# Mutating a minibinder against a DUF4026 domain-containing protein

A tyrosine on a helix of the target, a DUF4026 domain-containing protein from Nitrospiraceae, lay among nonpolar side chains of a 69-residue minibinder. Farther along that helix came a pair of aspartates, followed by a loop and a strand.

Target sequence: MKKIKKKKTASQALPAFLVGWTHGEPPPPGYVAAWFDDAYGGPLRIRFLATTGHHHFEAAHTSWIAEVNIEPSTDILEQWQSRLQWEQTHLALLFPQANTSGDRRDAVLHVARIARGVTLLTDGTTYDVATGTYLNPSDWLDRGLEVFRITDHIQVEHREKVQRARMWFHTRGLTKFGLDEIETFQPLGLSGREVESTVQKVAGHLIEQAKNPKVGDHIILDGSGPQVTVVRHRTDPVYGVPLAFRELILE

Starting binder: MSRRYRLTMTPAEAGEFIHEFLLAVDDGEIEVSDRLYRQIRRQFRQRLELILADPERFRNEPFILEFEV

Folding the sequences together gives this model.
Amino acid sequence: MKKIKKKKTASQALPAFLVGWTHGEPPPPGYVAAWFDDAYGGPLRIRFLATTGHHHFEAAHTSWIAEVNIEPSTDILEQWQSRLQWEQTHLALLFPQANTSGDRRDAVLHVARIARGVTLLTDGTTYDVATGTYLNPSDWLDRGLEVFRITDHIQVEHREKVQRARMWFHTRGLTKFGLDEIETFQPLGLSGREVESTVQKVAGHLIEQAKNPKVGDHIILDGSGPQVTVVRHRTDPVYGVPLAFRELILE
Amino acid sequence: MSRRYRLTMTPAEAGEFIHEFLLAVDDGEIEVSDRLYRQIRRQFRQRLELILADPERFRNEPFILEFEV
């Protein structure tokens, strides 16, 4: 029997951020622009993408663009509410620039700044899709985004892999930079602070190189840190978002 | 003698005003004195500070802009 390959309907691109809130009208885009000008220097240029509403727009500063879709269709709202078990009744989706020839760090910073502004102006909550983290207004007050800092945009996590008798360390958020995530496996029972620090330094190096390392590569870090070798590349069909990992051995 | 103006705006109207104002000044479409520019920006900054402190209470209030030309 011949396998029938259905043409998939193009799925909606994943947003970089969601911002959810419970009360009040969405902020006017011009308030976001004025806020941005005060916080970071402007102008932030708003270009509406819909003829029948002012809730879908691009927010541009210099060459960097973020797409904002405030209160999308009820179907999209319900999908995200169900996926996150989220009680928020209002939702904004924020999308990064699809393609950039410039520094990805600036593009990542730009969309994060817009998410910060929408969150502060709504007393809402941000969900960072790539890292799986939640940021309330208090978190954003501590995270001013005046300059690019890697810890604002990626997380290094660890989890026990009991069946493998190992501690799994991995990044979340390198996909914001068009990179695969990185991972390493260590013996159980060890404090992970040095391992997380090394993984973070490797992530910073890869962001600067703007390309994935190859299996067999040696990554040289400043100072007397461990020798880092890339030993495997795998794809994990993680629920909802397939992730790719570059496995490191720390010497 | 300077002339005083007062605009009462919905939040949507105020957002359009400040966005168009900032762009027009940046593009050179209008020239404003430093004093007028600061009058307008200070009032919007003050309103945004209220919104940031209590968005539910202040986000939907009409905005009253006063300035002298």

Each step mutated the best design so far. All structures and binding effects were computed, and none was measured.

## Step 1: Asn60 to Asp

Asn60 to Asp: predicted binding held steady versus the starting design. In a binder loop, Asn60 rested against target Glu25. Aspartate kept that contact and added a hydrogen bond to the Glu25 backbone. The new bond brought no evident benefit, and the mutation was dropped.

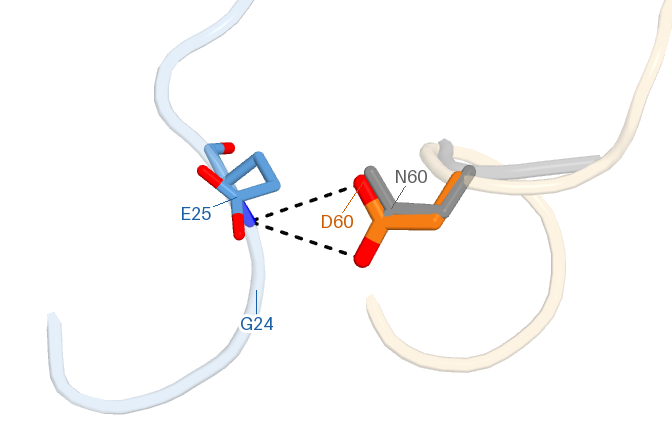
Asn60 to Asp, with the old side chain in gray, the new one in orange, and target Gly24 and Glu25 in blue. Each close-up shows one of several predicted models, with close polar atoms joined by dashes; the text goes by what most predictions agree on, which may be fewer bonds.

## Step 2: Leu23 to Arg

The Leu23 to Arg mutation compromised predicted affinity for the target. Leu23, on the binder's first helix, lay against target Pro43 and Arg45, whereas arginine touched only Arg45. Losing the proline contact and bringing like charges together may both have hurt. Leucine stayed.

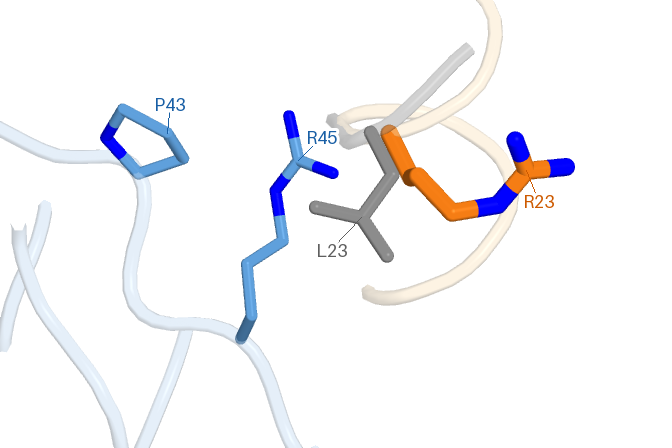
Leu23 to Arg beside target Pro43 and Arg45.

## Step 3: Leu22 to Met and Arg45 to His

For this binder, Leu22 to Met with Arg45 to His was predicted to be binding-neutral. On the first helix, methionine extended leucine's contact with target Asp37 to Ala33 and Ala34. On the second, the binder's own Arg45 had formed a salt bridge with target Asp38, which histidine replaced with a hydrogen bond. The mutations may have been individually harmless or may have offset each other. Neither was kept.

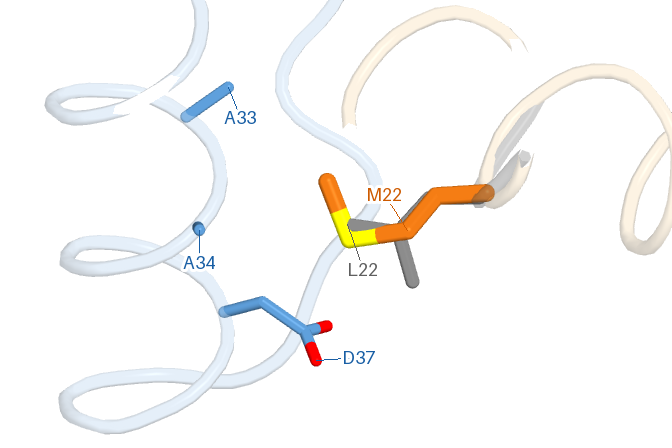
Leu22 to Met with target Ala33, Ala34 and Asp37.

## Step 4: His19 to Asn

For modelled binding to the target, His19 to Asn was inconsequential. From the first helix, histidine hydrogen-bonded to the backbone of target Leu44 and Ile46. Asparagine lost those bonds but still touched Ile46. Either the bonds were dispensable or shifts elsewhere compensated, such as binder Ile18 reaching target Gly30. His19 remained.

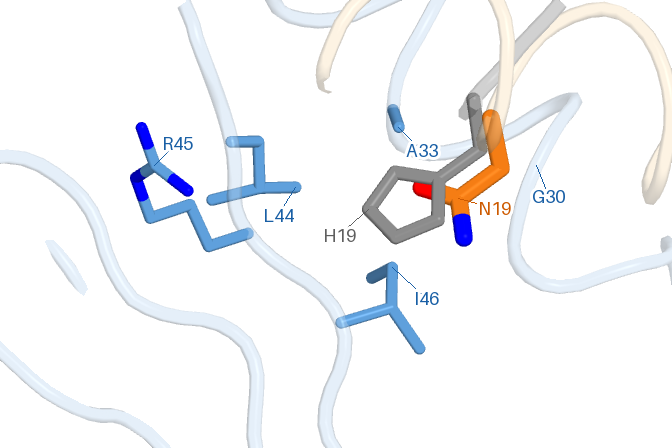
His19 to Asn near target Leu44, Arg45 and Ile46.

## Step 5: Leu22 to Tyr and Arg45 to Lys

Leu22 to Tyr with Arg45 to Lys: predicted binding deteriorated sharply versus the best design so far. Lysine preserved the salt bridge to target Asp38 but not arginine's packing, and tyrosine only grazed Asp37. Binder Ile18 also lost target Ala34, while binder Asp26 lost target Pro43 and Arg45. The bulky ring may have displaced the first helix, although this step could not separate the mutations. Both were discarded.

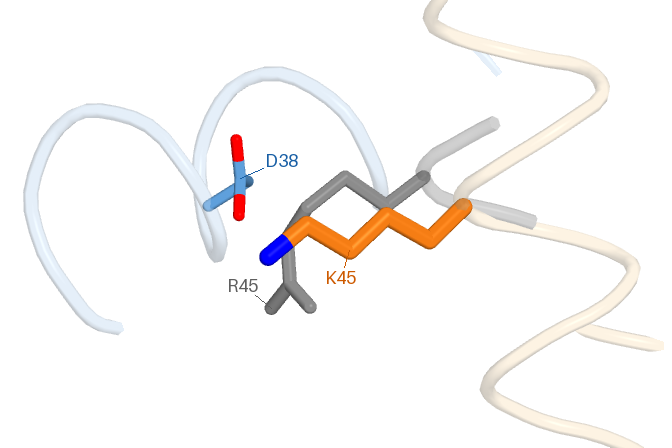
Binder Arg45 to Lys opposite target Asp38.

## Step 6: Arg45 to Leu

The binder's Arg45 to Leu mutation severely compromised computed affinity. Leucine still touched target Asp38 but could not form a salt bridge, and binder Ile18 and Asp26 lost the same contacts as in step 5. Since histidine had been tolerated, the carboxylate probably needed a polar neighbor more than arginine specifically. Arginine was retained.

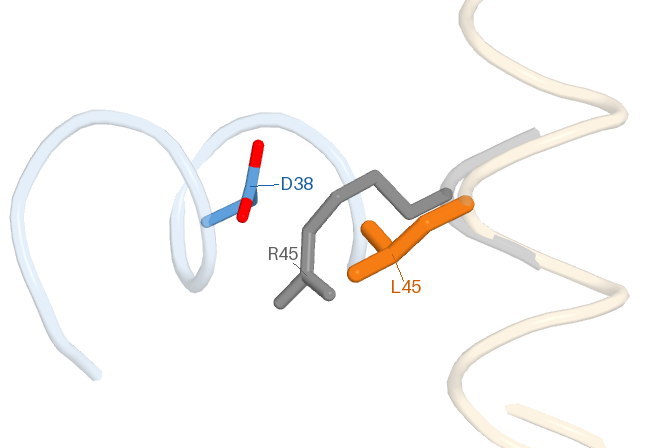
Binder Arg45 to Leu opposite target Asp38.

## Step 7: Ile51 to Ser and Arg59 to His

Together, Ile51 to Ser and Arg59 to His greatly hindered predicted binding. Ile51, on the second helix, had nestled against target Tyr31 and Leu121. Arg59, on the third, had hydrogen-bonded to the backbone of target His23, Glu25 and Leu121. The variant could not be placed reliably on the target, so its contacts were unknown. Serine's smaller, polar side chain or histidine's shorter reach could have been responsible. Neither was kept.

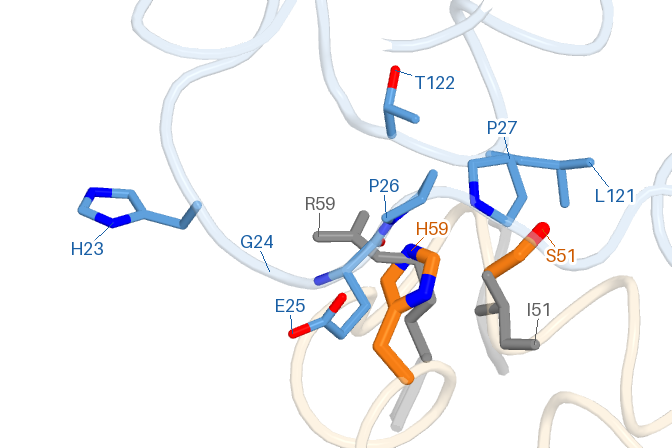
Arg59 to His and Ile51 to Ser, laid onto the earlier design's pose, with target His23, Glu25 and Leu121.

## Step 8: Asp26 to His

For predicted binding, Asp26 to His was beneficial. On the first helix, aspartate had touched target Pro43 and formed a salt bridge with target Arg45. Histidine gave up the bridge, hydrogen-bonded to target Asp37 and lay against Gly42 and Pro43. Binder Leu22 and Arg41 also gained contacts with target Ala34. The closer fit may have helped, as may removing a negative charge near Asp37. This became the best design so far.

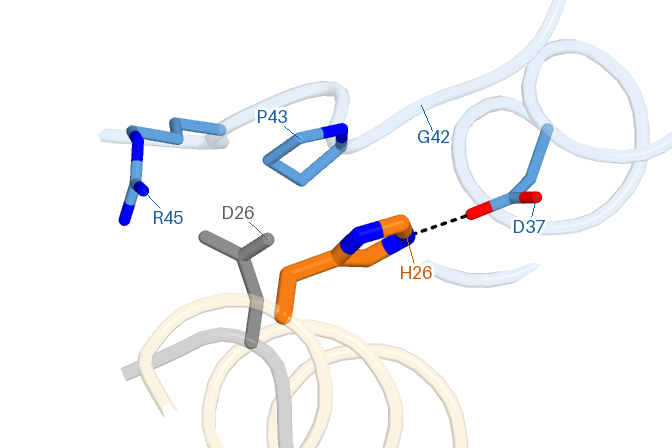
Asp26 to His among target Asp37, Gly42, Pro43 and Arg45.

## Step 9: Arg45 to Lys and Asn60 to His

Binder Arg45 to Lys with Asn60 to His: modelled binding held steady versus the His26 design. Lysine hardly reached target Asp38, while histidine added target Gly24 to the loop's contact with Glu25. Unless histidine masked a loss, this salt bridge was not essential, which pointed toward tyrosine as the problem in step 5. The pair was set aside.

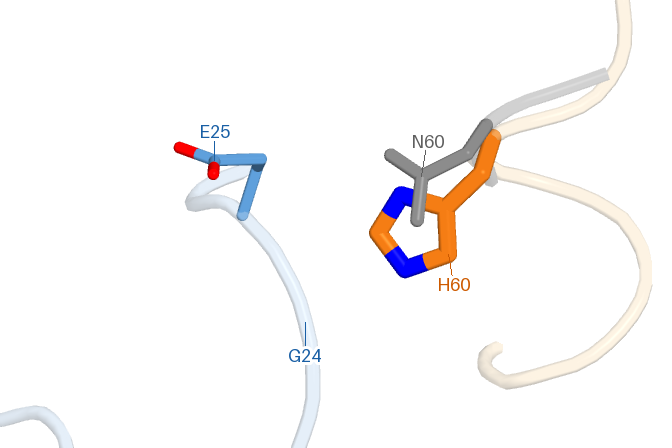
Asn60 to His beside target Gly24 and Glu25.

## Step 10: His26 to Ile and Arg45 to Asp

The His26 to Ile and Arg45 to Asp mutations heavily compromised the binder's predicted affinity. Isoleucine kept only the contact with target Pro43, aspartate found no stable partner, and binder Leu22 came away from target Ala34 and Asp37. Repulsion between the new aspartate and target Asp38 was a plausible cause, though isoleucine may have contributed. Both were rejected.

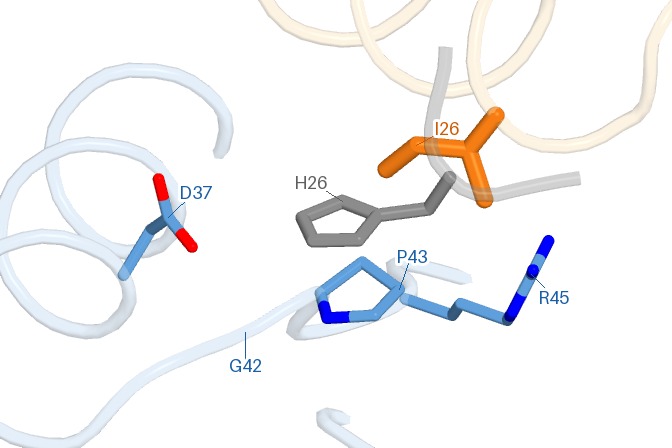
His26 to Ile with target Asp37, Gly42, Pro43 and Arg45.

## Step 11: Pro11 to Leu and His26 to Phe

For this binder, Pro11 to Leu with His26 to Phe strongly hindered computed binding. Leucine, on the first helix, kept proline's contact with target Tyr31 and added Pro28. Phenylalanine touched target Pro43 but could not hydrogen-bond to Asp37. Binder Ile51 and Pro55 also lost target Leu121. A nonpolar ring near the carboxylate, or the loss of proline's rigidity, might explain the result. Neither mutation went forward.

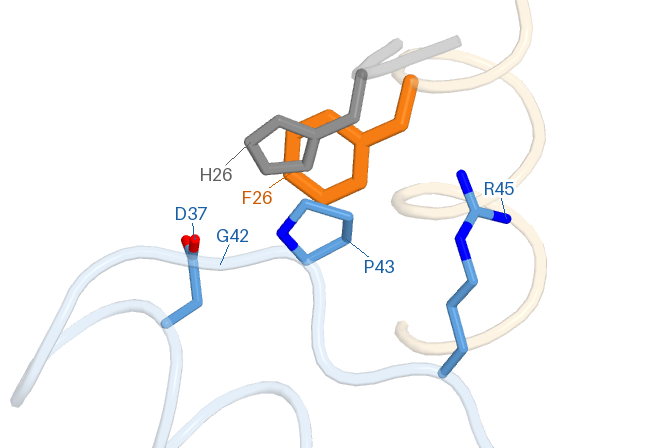
His26 to Phe with target Asp37, Gly42, Pro43 and Arg45.

## Step 12: His26 to Asn

For predicted binding, His26 to Asn was inconsequential. Asparagine stayed against target Pro43 but lost Gly42 and the hydrogen bond to Asp37. This suggested that step 8 owed less to that bond than to replacing a negative side chain with a neutral, polar one. His26 stayed.

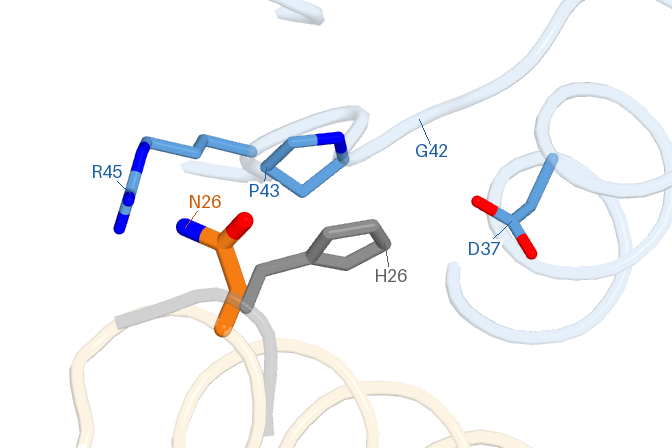
His26 to Asn with target Asp37, Gly42, Pro43 and Arg45.

## Step 13: Leu23 to Val and Leu52 to Ile

Leu23 to Val with Leu52 to Ile: predicted binding improved over the best design so far. The shorter valine only brushed target Pro43 and Arg45. On the second helix, isoleucine met target Leu120 and Leu121, just as leucine had. These contacts did not explain the gain, and neither mutation could be credited alone. Both were carried forward with His26.

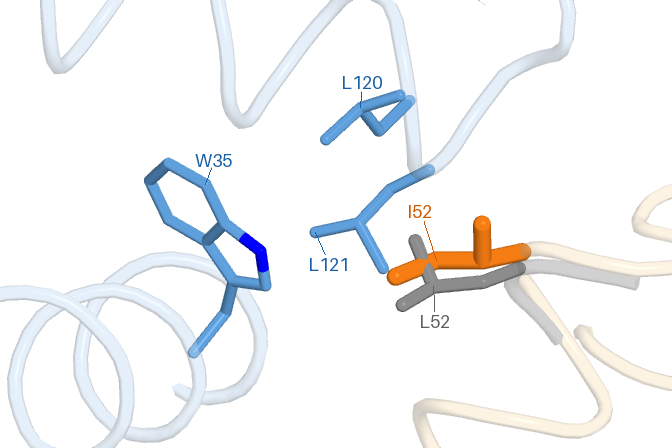
Leu52 to Ile near target Trp35, Leu120 and Leu121.

## Step 14: Leu22 to Met

The Leu22 to Met mutation left modelled affinity about the same. Methionine added target Ala33 to leucine's contacts with Ala34 and Asp37, and binder His26 gained a hydrogen bond to target Arg45. As in step 3, broader contact brought no clear advantage, so leucine remained.

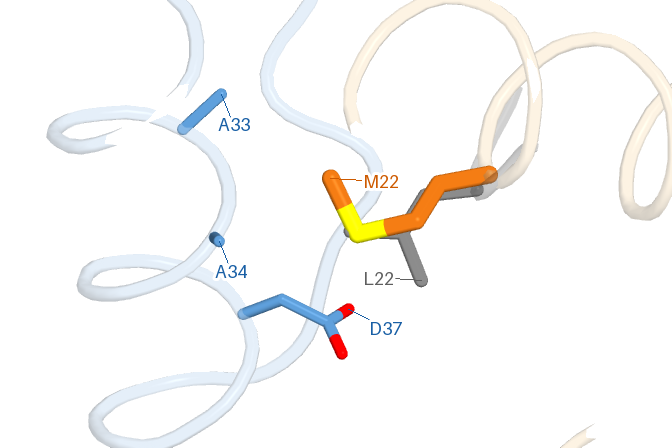
Leu22 to Met beside target Ala33, Ala34 and Asp37.

## Step 15: Ala12 to Leu and Val23 to Trp

Ala12 to Leu with Val23 to Trp hindered predicted binding. On the first helix, Ala12 had skimmed target Pro28, whereas leucine reached target His54. Tryptophan covered target Pro43, Leu44 and Arg45 and hydrogen-bonded to the Leu44 backbone, but binder Pro55 lost target Leu121. Added bulk at either position may have shifted the binder. The pair was dropped.

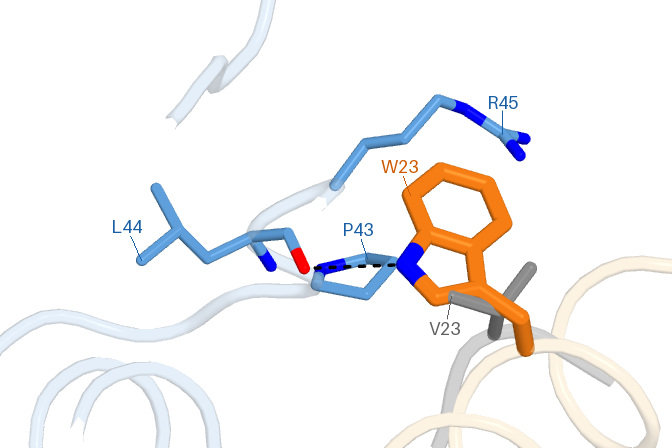
Val23 to Trp with target Pro43, Leu44 and Arg45.

## The final design and what the target favored

The best design overall carried Leu23 to Val, Asp26 to His and Leu52 to Ile. It had a confidently modelled interface and was predicted to bind far better than the starting design.

Final binder: MSRRYRLTMTPAEAGEFIHEFLVAVHDGEIEVSDRLYRQIRRQFRQRLELIIADPERFRNEPFILEFEV

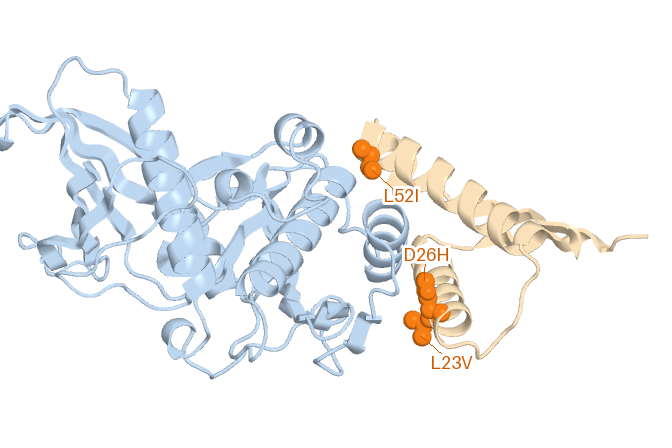
The final complex, with the target in pale blue, the binder in pale orange, and side chains that differ from the start as orange spheres.

The predictions favored a nonpolar center, with binder Pro11, Ala14, Ile18, Leu48, Ile51 and Ile52 covering target Tyr31, Ala34, Trp35, Leu120 and Leu121. Around it, binder Arg41 and Arg45 paired with target Asp38, and binder Arg59 bonded to the backbone of target His23 and Glu25. Most of these positions were never mutated alone, so their roles were inferred from contacts.

On the binder, the predictions preferred a neutral, polar residue at position 26 (His or Asn), a basic or hydrogen-donating one at 45 (Arg, Lys or His), Leu or Met at 22, and a modest aliphatic side chain at 23. They disfavored Asp at 26, Leu at 45 and Arg at 23. Paired mutations argued, less directly, against large rings at 22 and 23, nonpolar residues at 26, Asp at 45, and giving up Ile51 and Arg59 together.